# Designing a helical minibinder against ribosomal protein uL22

The site on large ribosomal subunit protein uL22 from Orientia tsutsugamushi poses a problem of mixed chemistry. Its helices present leucine, isoleucine and phenylalanine side chains close to arginine, lysine and neutral polar groups. A binder has to cover the greasy surface while leaving those neighbors with either water or a suitable partner.

Target sequence: MFEAKKSAKATLRMIKISPRKLNLITGLIRNLKVSDAIMQLKFSKKRAAVDVKKCLQSAIANAENNDGLDIDNLVVLEAIVGKGSVMKRLVPRARGKAFRIKKFFSNLYITVSEIK

Starting binder, 73 residues: SPEEEEEESLDAIDEMLQAATRLYEKNGTFSTAGKSFEGMSVKEFRFLVLDFLFDLADEGYDMKKLLEEVKAQ

Folding the sequences together gives this model.
């Protein structure tokens, strides 16, 4: 009766990057065709861009395998960053002192959708 | 606080990305902090300049001061 857009999702947890930094990276891929997004992510040499590409590829595979969607007709509909764990680490220093630093982790939620 | 300084640095990076994009779209080139960008698509530029800005922030550059210099262009 009515034509609903089909979508597929993927999640990647425990990405070692702050949520603010990851959100800047994901902002560059929102609303791009998945082929373009994959190409753009290859330009970054940051570890986080590799993780974003991995998550996007998982969403594409889900779209292909579960719903039979054509890769050429997919766009990045959503690229949402969630706050993950914060790990407090002690950095050893001379004279028996240790400093606490925070290691931020993020979760990434990518949704790809048909263009139609 | 260190968290506030990081947020202000990331705010500056976000704003610089927008300003640098406009300059690159207008002029076909962009330069900051001794590095020049040319000869690429706008999409490619945005990823590369963002990586560069993150590197500068990690090296301890004053990103708010750098933003002011970019805006003066």
């Amino acid at each position: 009766m009515f034509e609903a857009k089909k979508s597929a999702k993927a999640t990647l947890r425990m990405i070692k990057i702050s949520p603010r930094k990851l959100n800047l990276i994901t902002g560059l891929i929102r609303n791009l065709k998945v082929s373009d997004a994959i190409m753009q992510l290859k330009f970054s040499k940051k570890r986080a861009a590799v993780d974003v590409k991995k998550c996007l590829q998982s969403a594409i595979a889900n779209a292909e395998n579960n719903d039979g969607l054509d890769i050429d007709n997919l766009v990045v509909l959503e690229a949402i960053v969630g706050k993950g764990s914060v790990m407090k680490r002690l950095v050893p220093r001379a004279r028996g002192k240790a400093f606490r630093i925070k290691k931020f982790f993020s979760n990434l939620y990518i949704t790809v959708s048909e263009i139609k | 606080s260190p968290e506030e300084e990081e947020e202000e640095s990331l705010d500056a990076i976000d704003e610089m990305l927008q300003a640098a994009t406009r300059l690159y779209e207008k002029n076909g080139t962009f330069s900051t902090a001794g590095k020049s960008f040319e000869g690429m698509s706008v999409k490619e530029f945005r990823f590369l300049v963002l990586d560069f800005l993150f590197d500068l922030a990690d090296e301890g550059y004053d990103m708010k001061k750098l933003l002011e210099e970019v805006k003066a262009q």

All structures here are computer models, and the effects on binding are predicted from them rather than measured. Each candidate is made from the running best, initially the starting binder, and compared with it. Edits always refer to binder residues.

## 1. p.Asp51Phe

The p.Asp51Phe variant of the binder is predicted to gain affinity. In binder helix 2, Asp51 hydrogen-bonds to target Ser44 and the backbone of Lys45. Phenylalanine gives up those bonds and rests against target Ile25 and Lys46. Covering nonpolar surface is probably worth more here than holding a carboxylate partly out of water. The edit is carried forward.

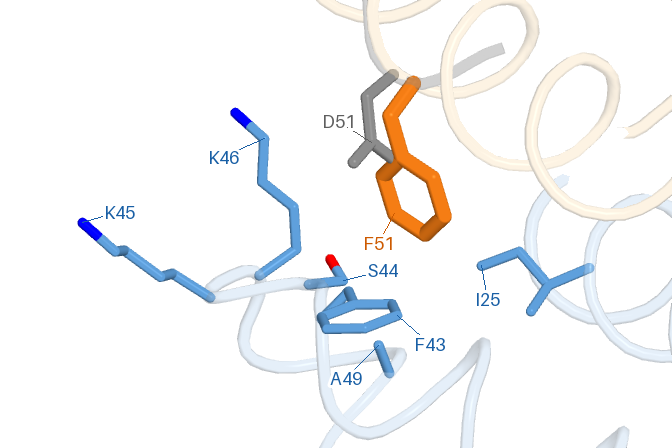
The p.Asp51Phe edit, with the old side chain in gray, the new one in orange, and target residues including Ile25, Ser44 and Lys46 in blue. In every panel, a dashed line is a polar contact in that particular model; the text counts only contacts that most of the models share.

## 2. p.Glu44Gln/p.Phe47Val/p.Leu50Phe

The computed effect of p.Glu44Gln/p.Phe47Val/p.Leu50Phe on binding is strongly unfavorable. In the running best, Glu44 touches target Gln40, while Phe47 and Leu50 cover the hydrophobic patch around target Leu28. The candidate cannot be placed reliably, so its contacts are unknown. Shrinking one packing residue while enlarging its neighbor may spoil the fit of helix 2.

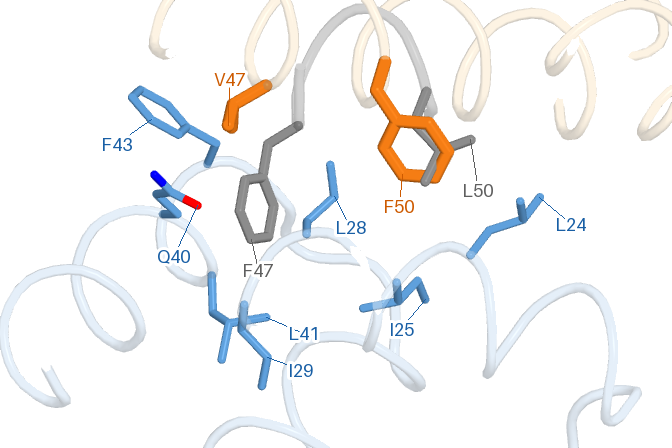
The p.Phe47Val/p.Leu50Phe edits with target Leu24, Ile25, Leu28 and Gln40.

## 3. p.Lys43Ile/p.Glu44Phe/p.Phe51Gly

In the p.Lys43Ile/p.Glu44Phe/p.Phe51Gly variant, predicted recognition of the target is poorer than in the running best. Binder Ile43 meets target Leu32 and Gln40 but cannot keep the lysine's salt bridge to target Asp36. The new Phe44 only grazes target Gln40, and Gly51 gives up the packing on target Ile25. Losing the ring at 51 is a plausible cause, though the edits are not separated.

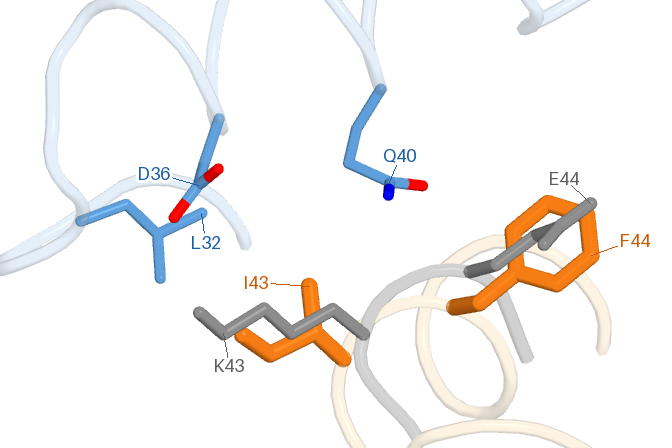
The p.Lys43Ile/p.Glu44Phe edits with target Leu32, Asp36 and Gln40.

## 4. p.Leu10Tyr

The p.Leu10Tyr variant is expected to lose affinity. Leu10, in binder helix 1, lies against target Arg20. Tyrosine reaches target Lys21 as well, but the salt bridge between binder Glu3 and target Lys102 disappears. The larger side chain may shift the helix, buying a local contact at a cost elsewhere.

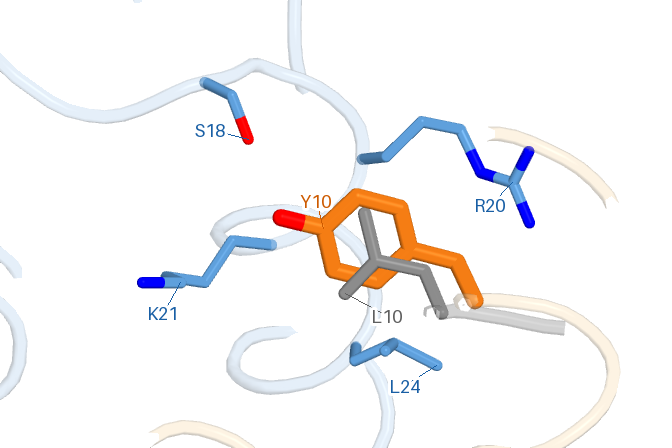
The p.Leu10Tyr edit with target Ser18, Arg20, Lys21 and Leu24.

## 5. p.Met16Ile/p.Glu44Phe/p.Phe51Gly

For p.Met16Ile/p.Glu44Phe/p.Phe51Gly, the modelled effect on binding is highly unfavorable. Binder position 16 has no lasting contact with either side chain. The new Phe44 now settles against target Gln40 and Phe43, yet Gly51 leaves target Ile25 and Lys46, and binder Lys43 loses its salt bridge. A ring at 44 apparently cannot make up for the one removed at 51, although an internal effect of Ile16 is also possible.

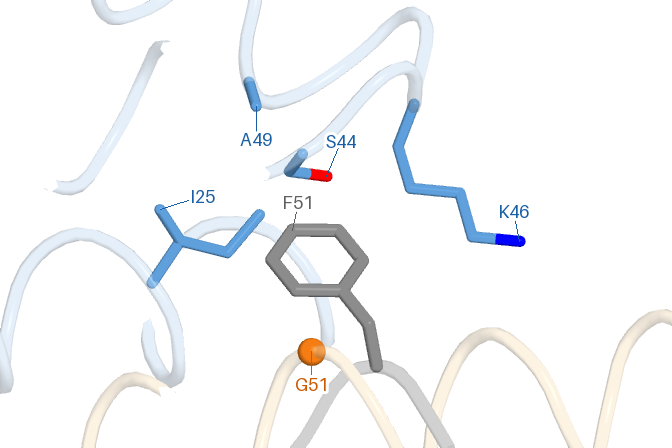
The p.Phe51Gly edit with target Ile25, Ser44, Lys46 and Ala49.

## 6. p.Asp14Tyr/p.Phe54Val/p.Asp55Trp

The p.Asp14Tyr/p.Phe54Val/p.Asp55Trp variant suffers a large loss of predicted affinity. Beforehand, binder Asp14 touches target Leu24, Phe54 covers target Lys21, Leu24 and Ile25, and Asp55 pairs with target Lys46. No dependable arrangement of the complex emerges afterward. Replacing acids with bulky rings beside a basic surface could contribute, as could the shorter reach of valine.

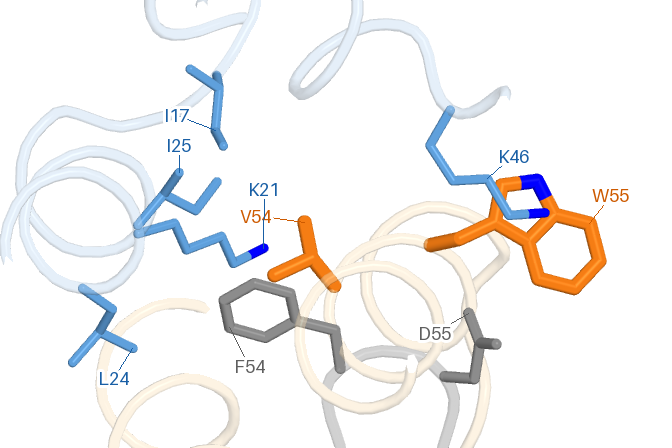
The p.Phe54Val/p.Asp55Trp edits with target Lys21, Leu24, Ile25 and Lys46.

## 7. p.Glu7Gln/p.Phe47Asn/p.Phe54Tyr

With p.Glu7Gln/p.Phe47Asn/p.Phe54Tyr, computed recognition is far poorer than in the running best. The edits neutralize binder Glu7, a partner of target Arg20, and put polar groups where the binder's phenylalanines cover target Leu24, Ile25 and Leu28. Burying an amide or hydroxyl without a partner is usually costly, but the candidate's placement is too uncertain to confirm that explanation.

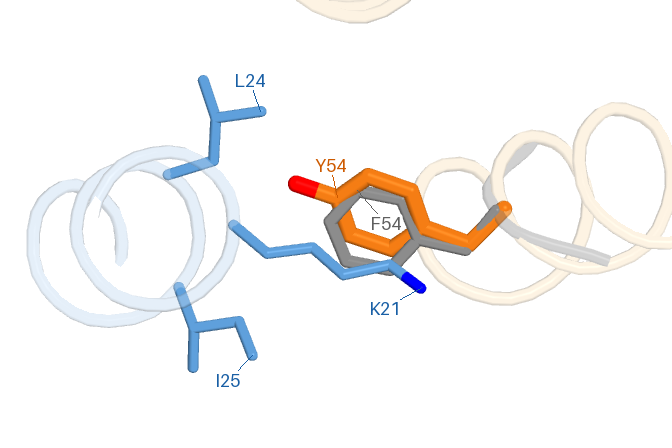
The p.Phe54Tyr edit, with the variant superposed on the earlier design's pose, beside target Lys21, Leu24 and Ile25.

## 8. p.Lys43Gln/p.Glu44Asp/p.Phe47Ala

The predicted effect of p.Lys43Gln/p.Glu44Asp/p.Phe47Ala on binding is favorable. Binder Gln43 stays on target Leu32 without the salt bridge to Asp36. The shorter acid at 44 goes from simply touching target Gln40 to hydrogen-bonding with it, and also meets target Phe43. Binder Ala47 keeps target Leu28 and Gln40, releases Ile29 and Leu41, and joins binder Leu48 against target Phe43.

Removing the large ring may let helix 2 settle differently: in this design, binder Phe51 contacts target Ile25, Leu28, Phe43, Ser44 and Ala49. No edit can be credited alone, and all three are carried forward.

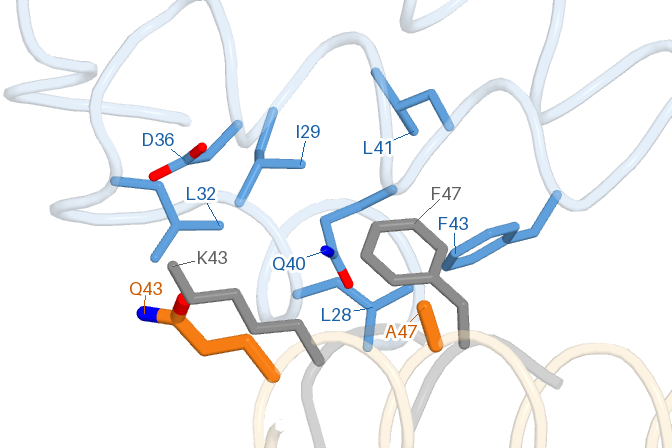
The p.Lys43Gln/p.Phe47Ala edits with target Leu28, Leu32, Asp36, Gln40 and Phe43.

## 9. p.Leu10Gln/p.Asp11His/p.Phe51Tyr

In the p.Leu10Gln/p.Asp11His/p.Phe51Tyr variant, modelled recognition falls far below that of the running best. Binder Gln10 hardly reaches target Arg20, and His11 loses the aspartate's salt bridge to it. The binder sits differently, with Tyr51 against target Ile17, Lys21, Leu24, Ile25 and Lys46. Either a looser helix 1 or the added hydroxyl could drive that move.

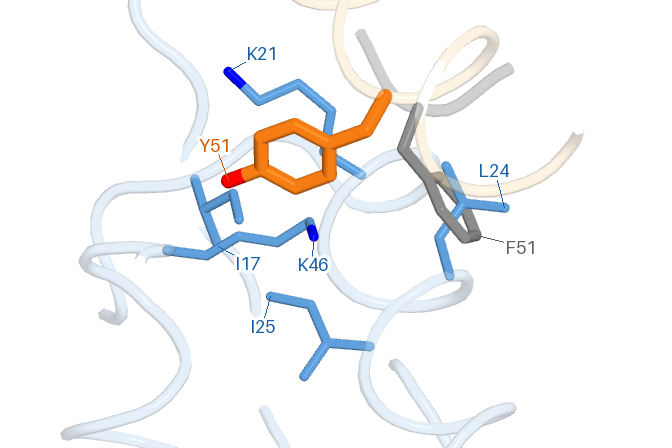
The p.Phe51Tyr edit, with the old binder superposed on the new pose, beside target Ile17, Lys21, Leu24, Ile25 and Lys46.

## 10. p.Glu3Ala/p.Leu10Phe/p.Phe54Leu

The p.Glu3Ala/p.Leu10Phe/p.Phe54Leu variant is predicted to lose affinity. Alanine removes binder Glu3's hydrogen bond to the backbone of target Lys102 and its packing on Lys102 and Phe104. Binder Leu54 keeps target Lys21 and Ile25 but lets go of Leu24, which binder Phe10 and Ile13 now touch. Those new contacts seem insufficient to repay the losses.

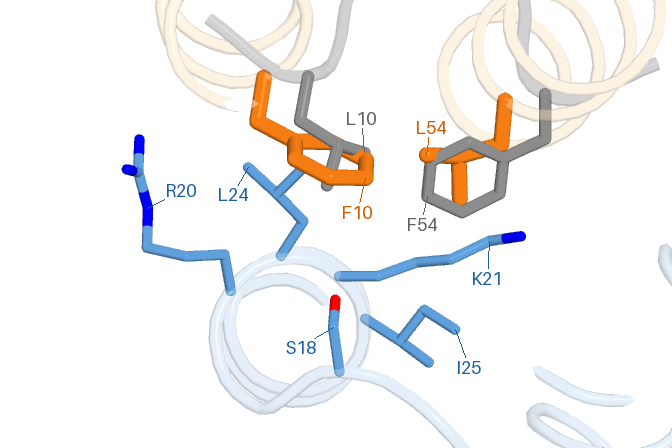
The p.Leu10Phe/p.Phe54Leu edits with target Arg20, Lys21, Leu24 and Ile25.

## 11. p.Asp11Glu/p.Asp14Leu/p.Asp44Leu

The computed effect of p.Asp11Glu/p.Asp14Leu/p.Asp44Leu on binding is severely unfavorable. Binder Asp11 and Asp14 both form salt bridges with target Arg20, and neither replacement stays in touch with the target. Binder Leu44 cannot hydrogen-bond to target Gln40 and also leaves Phe43. Since glutamate keeps the charge at 11 but loses the bridge, geometry may matter as well as charge.

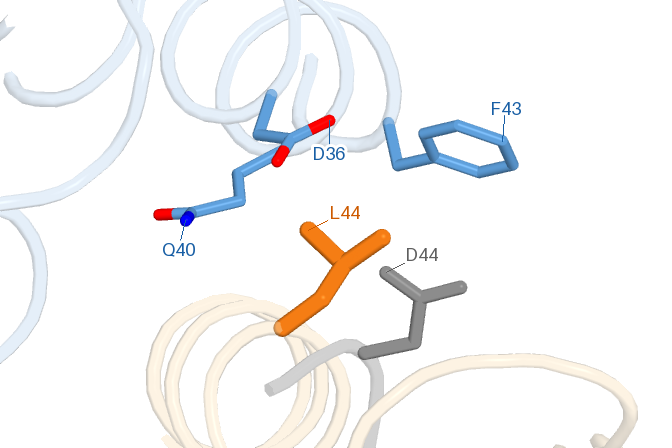
The p.Asp44Leu edit with target Asp36, Gln40 and Phe43.

## 12. p.Leu50Ile

With p.Leu50Ile, predicted recognition is much poorer than in the running best. Binder Leu50 spans target Leu24 and Leu28, whereas isoleucine reaches only Leu28, and binder Ala47 loses its own contact with that residue. The two side chains are isomers, so shape is the likely cause: isoleucine branches next to the backbone and may seat the helix less well.

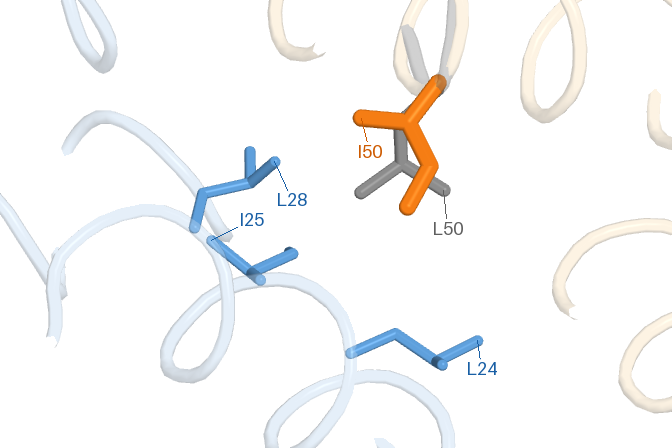
The p.Leu50Ile edit with target Leu24, Ile25 and Leu28.

## 13. p.Phe51His

The p.Phe51His variant is expected to lose a great deal of affinity. Histidine hydrogen-bonds to target Ser44 but abandons target Ile25, Leu28, Phe43 and Ala49. The bond from binder Asp44 to target Gln40 also goes. As with the original aspartate, a polar link to the serine appears a poor substitute for hydrophobic packing.

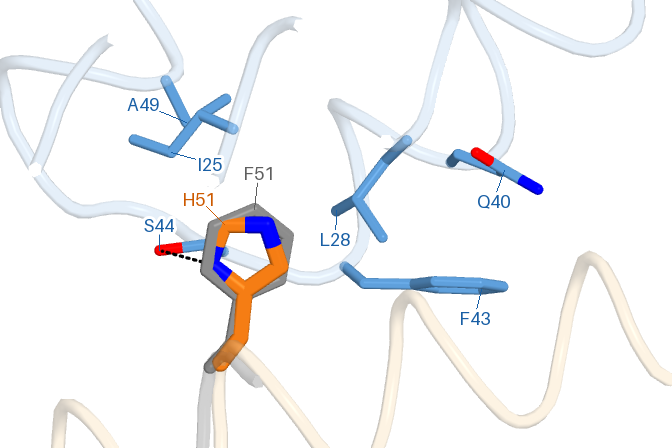
The p.Phe51His edit with target Ile25, Leu28, Phe43, Ser44 and Ala49.

## 14. p.Glu7Tyr/p.Arg46Trp/p.Ala47Asn

For p.Glu7Tyr/p.Arg46Trp/p.Ala47Asn, the modelled effect on binding is strongly unfavorable. In the running best, Glu7 pairs with target Arg20, Arg46 brushes target Leu28, and Ala47 fits against target Leu28, Gln40 and Phe43. The candidate has no trustworthy bound structure to explain the result. Asparagine at 47 also appears in candidate 7, which makes it suspect, but it is never tested alone.

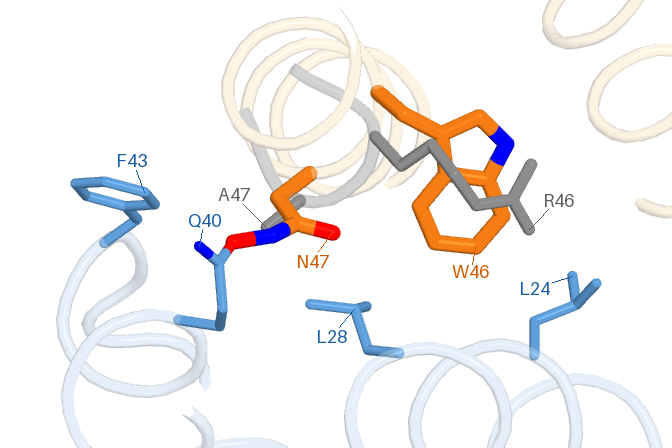
The p.Arg46Trp/p.Ala47Asn edits with target Leu24, Leu28, Gln40 and Phe43.

## 15. p.Leu10Trp

In the p.Leu10Trp variant, computed recognition is far poorer than in the running best. Tryptophan keeps leucine's contacts with target Arg20 and Lys21 and adds Leu24, but binder Glu3 loses its hydrogen bond and packing with target Lys102. This echoes tyrosine at the same position and suggests that bulk here displaces the start of helix 1.

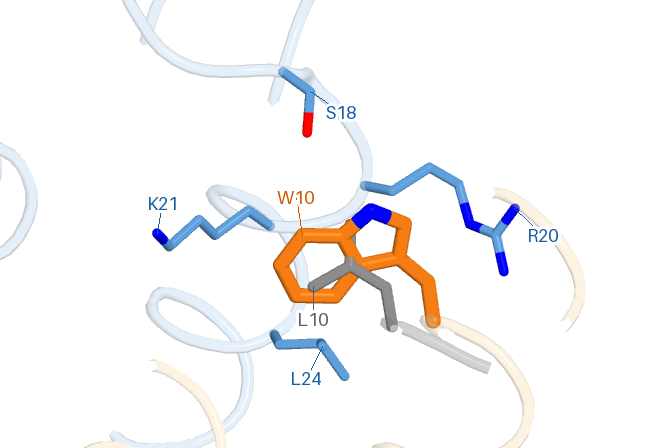
The p.Leu10Trp edit with target Ser18, Arg20, Lys21 and Leu24.

## 16. p.Glu3Asn/p.Gln43Val/p.Phe54Val

The p.Glu3Asn/p.Gln43Val/p.Phe54Val variant shows a steep drop in predicted affinity. Binder Asn3 preserves the hydrogen bond to the backbone of target Lys102, but not the packing on Lys102 and Phe104. Binder Val43 leaves target Leu32, and Val54 retains only a glancing contact with target Lys21. Each replacement is smaller, so a cumulative loss of packing is plausible.

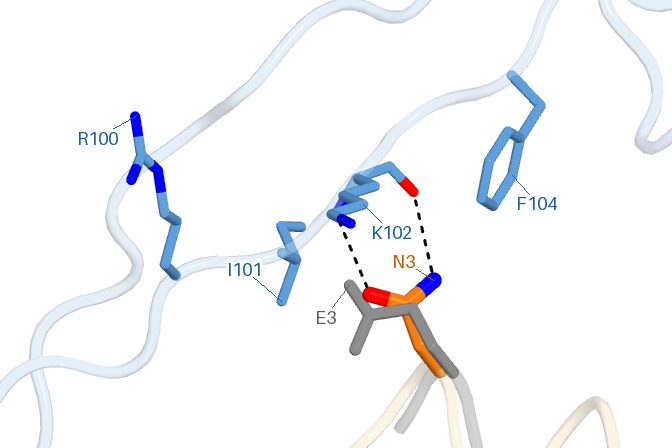
The p.Glu3Asn edit with target Arg100, Ile101, Lys102 and Phe104.

## 17. p.Glu7Leu/p.Ser9Ala/p.Gln43Ile

The predicted effect of p.Glu7Leu/p.Ser9Ala/p.Gln43Ile on binding is favorable. Binder Leu7 lies against target Arg20 in place of a salt bridge, while binder Asp11 and Asp14 still pair with that charge. Binder Ile43 keeps target Leu32 and adds Gln40. Position 9 makes no persistent contact before or after, though alanine may stabilize the binder's helix. The contributions are not separated, and all three edits are kept.

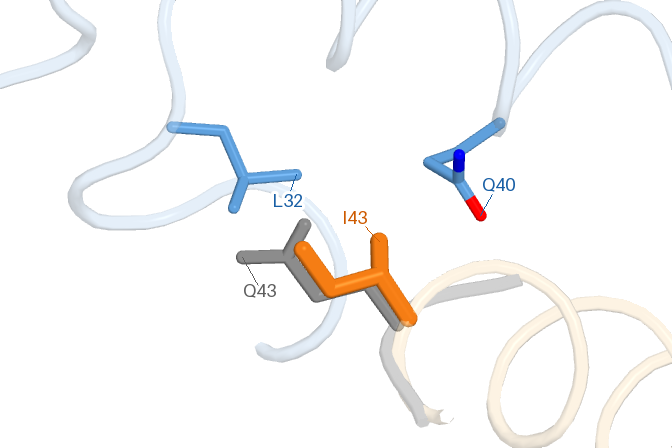
The p.Gln43Ile edit with target Leu32 and Gln40.

## The resulting design

Candidate 17 is the best overall, with predicted binding far better than that of the starting binder. It carries p.Glu7Leu/p.Ser9Ala/p.Lys43Ile/p.Glu44Asp/p.Phe47Ala/p.Asp51Phe.

Final sequence: SPEEEELEALDAIDEMLQAATRLYEKNGTFSTAGKSFEGMSVIDFRALVLFFLFDLADEGYDMKKLLEEVKAQ

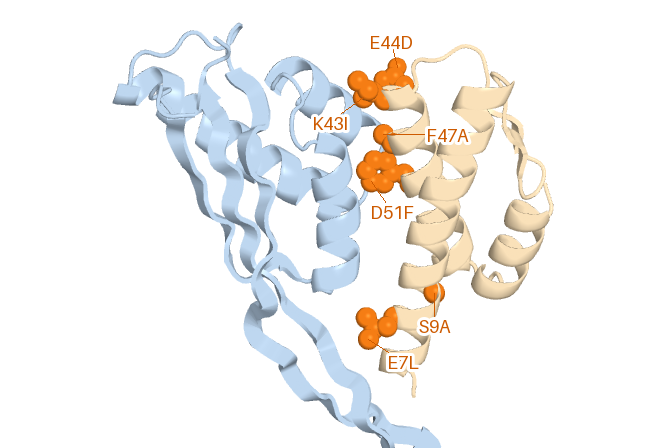
The whole final complex, with the target in pale blue, the binder in pale orange, and side chains that differ from the start as orange spheres.

## What this target wants from a binder

The predictions favor a closely fitted hydrophobic face on binder helix 2, covering target Leu24, Ile25, Leu28 and Phe43. Single edits support phenylalanine at binder position 51 and leucine at 50. Combined edits suggest, less firmly, phenylalanine at 54, alanine at 47, isoleucine at 43, and an aspartate at 44 to hydrogen-bond with target Gln40.

On helix 1, they favor leucine at 10 against target Arg20 and Lys21, and accommodate another at 7. The best model borders these contacts with binder acids: Asp11 and Asp14 at target Arg20, Asp55 and Asp58 at target Lys46, and Glu3 against target Lys102 and Phe104. Not every salt bridge is needed, since those from binder positions 7 and 43 disappear in improved candidates.

The predictions argue against large aromatic rings at binder position 10, isoleucine at 50 and polar side chains at 51. With less certainty, they also disfavor glycine at 51, asparagine at 47, smaller side chains at 54, and replacing the aspartates that face target Arg20.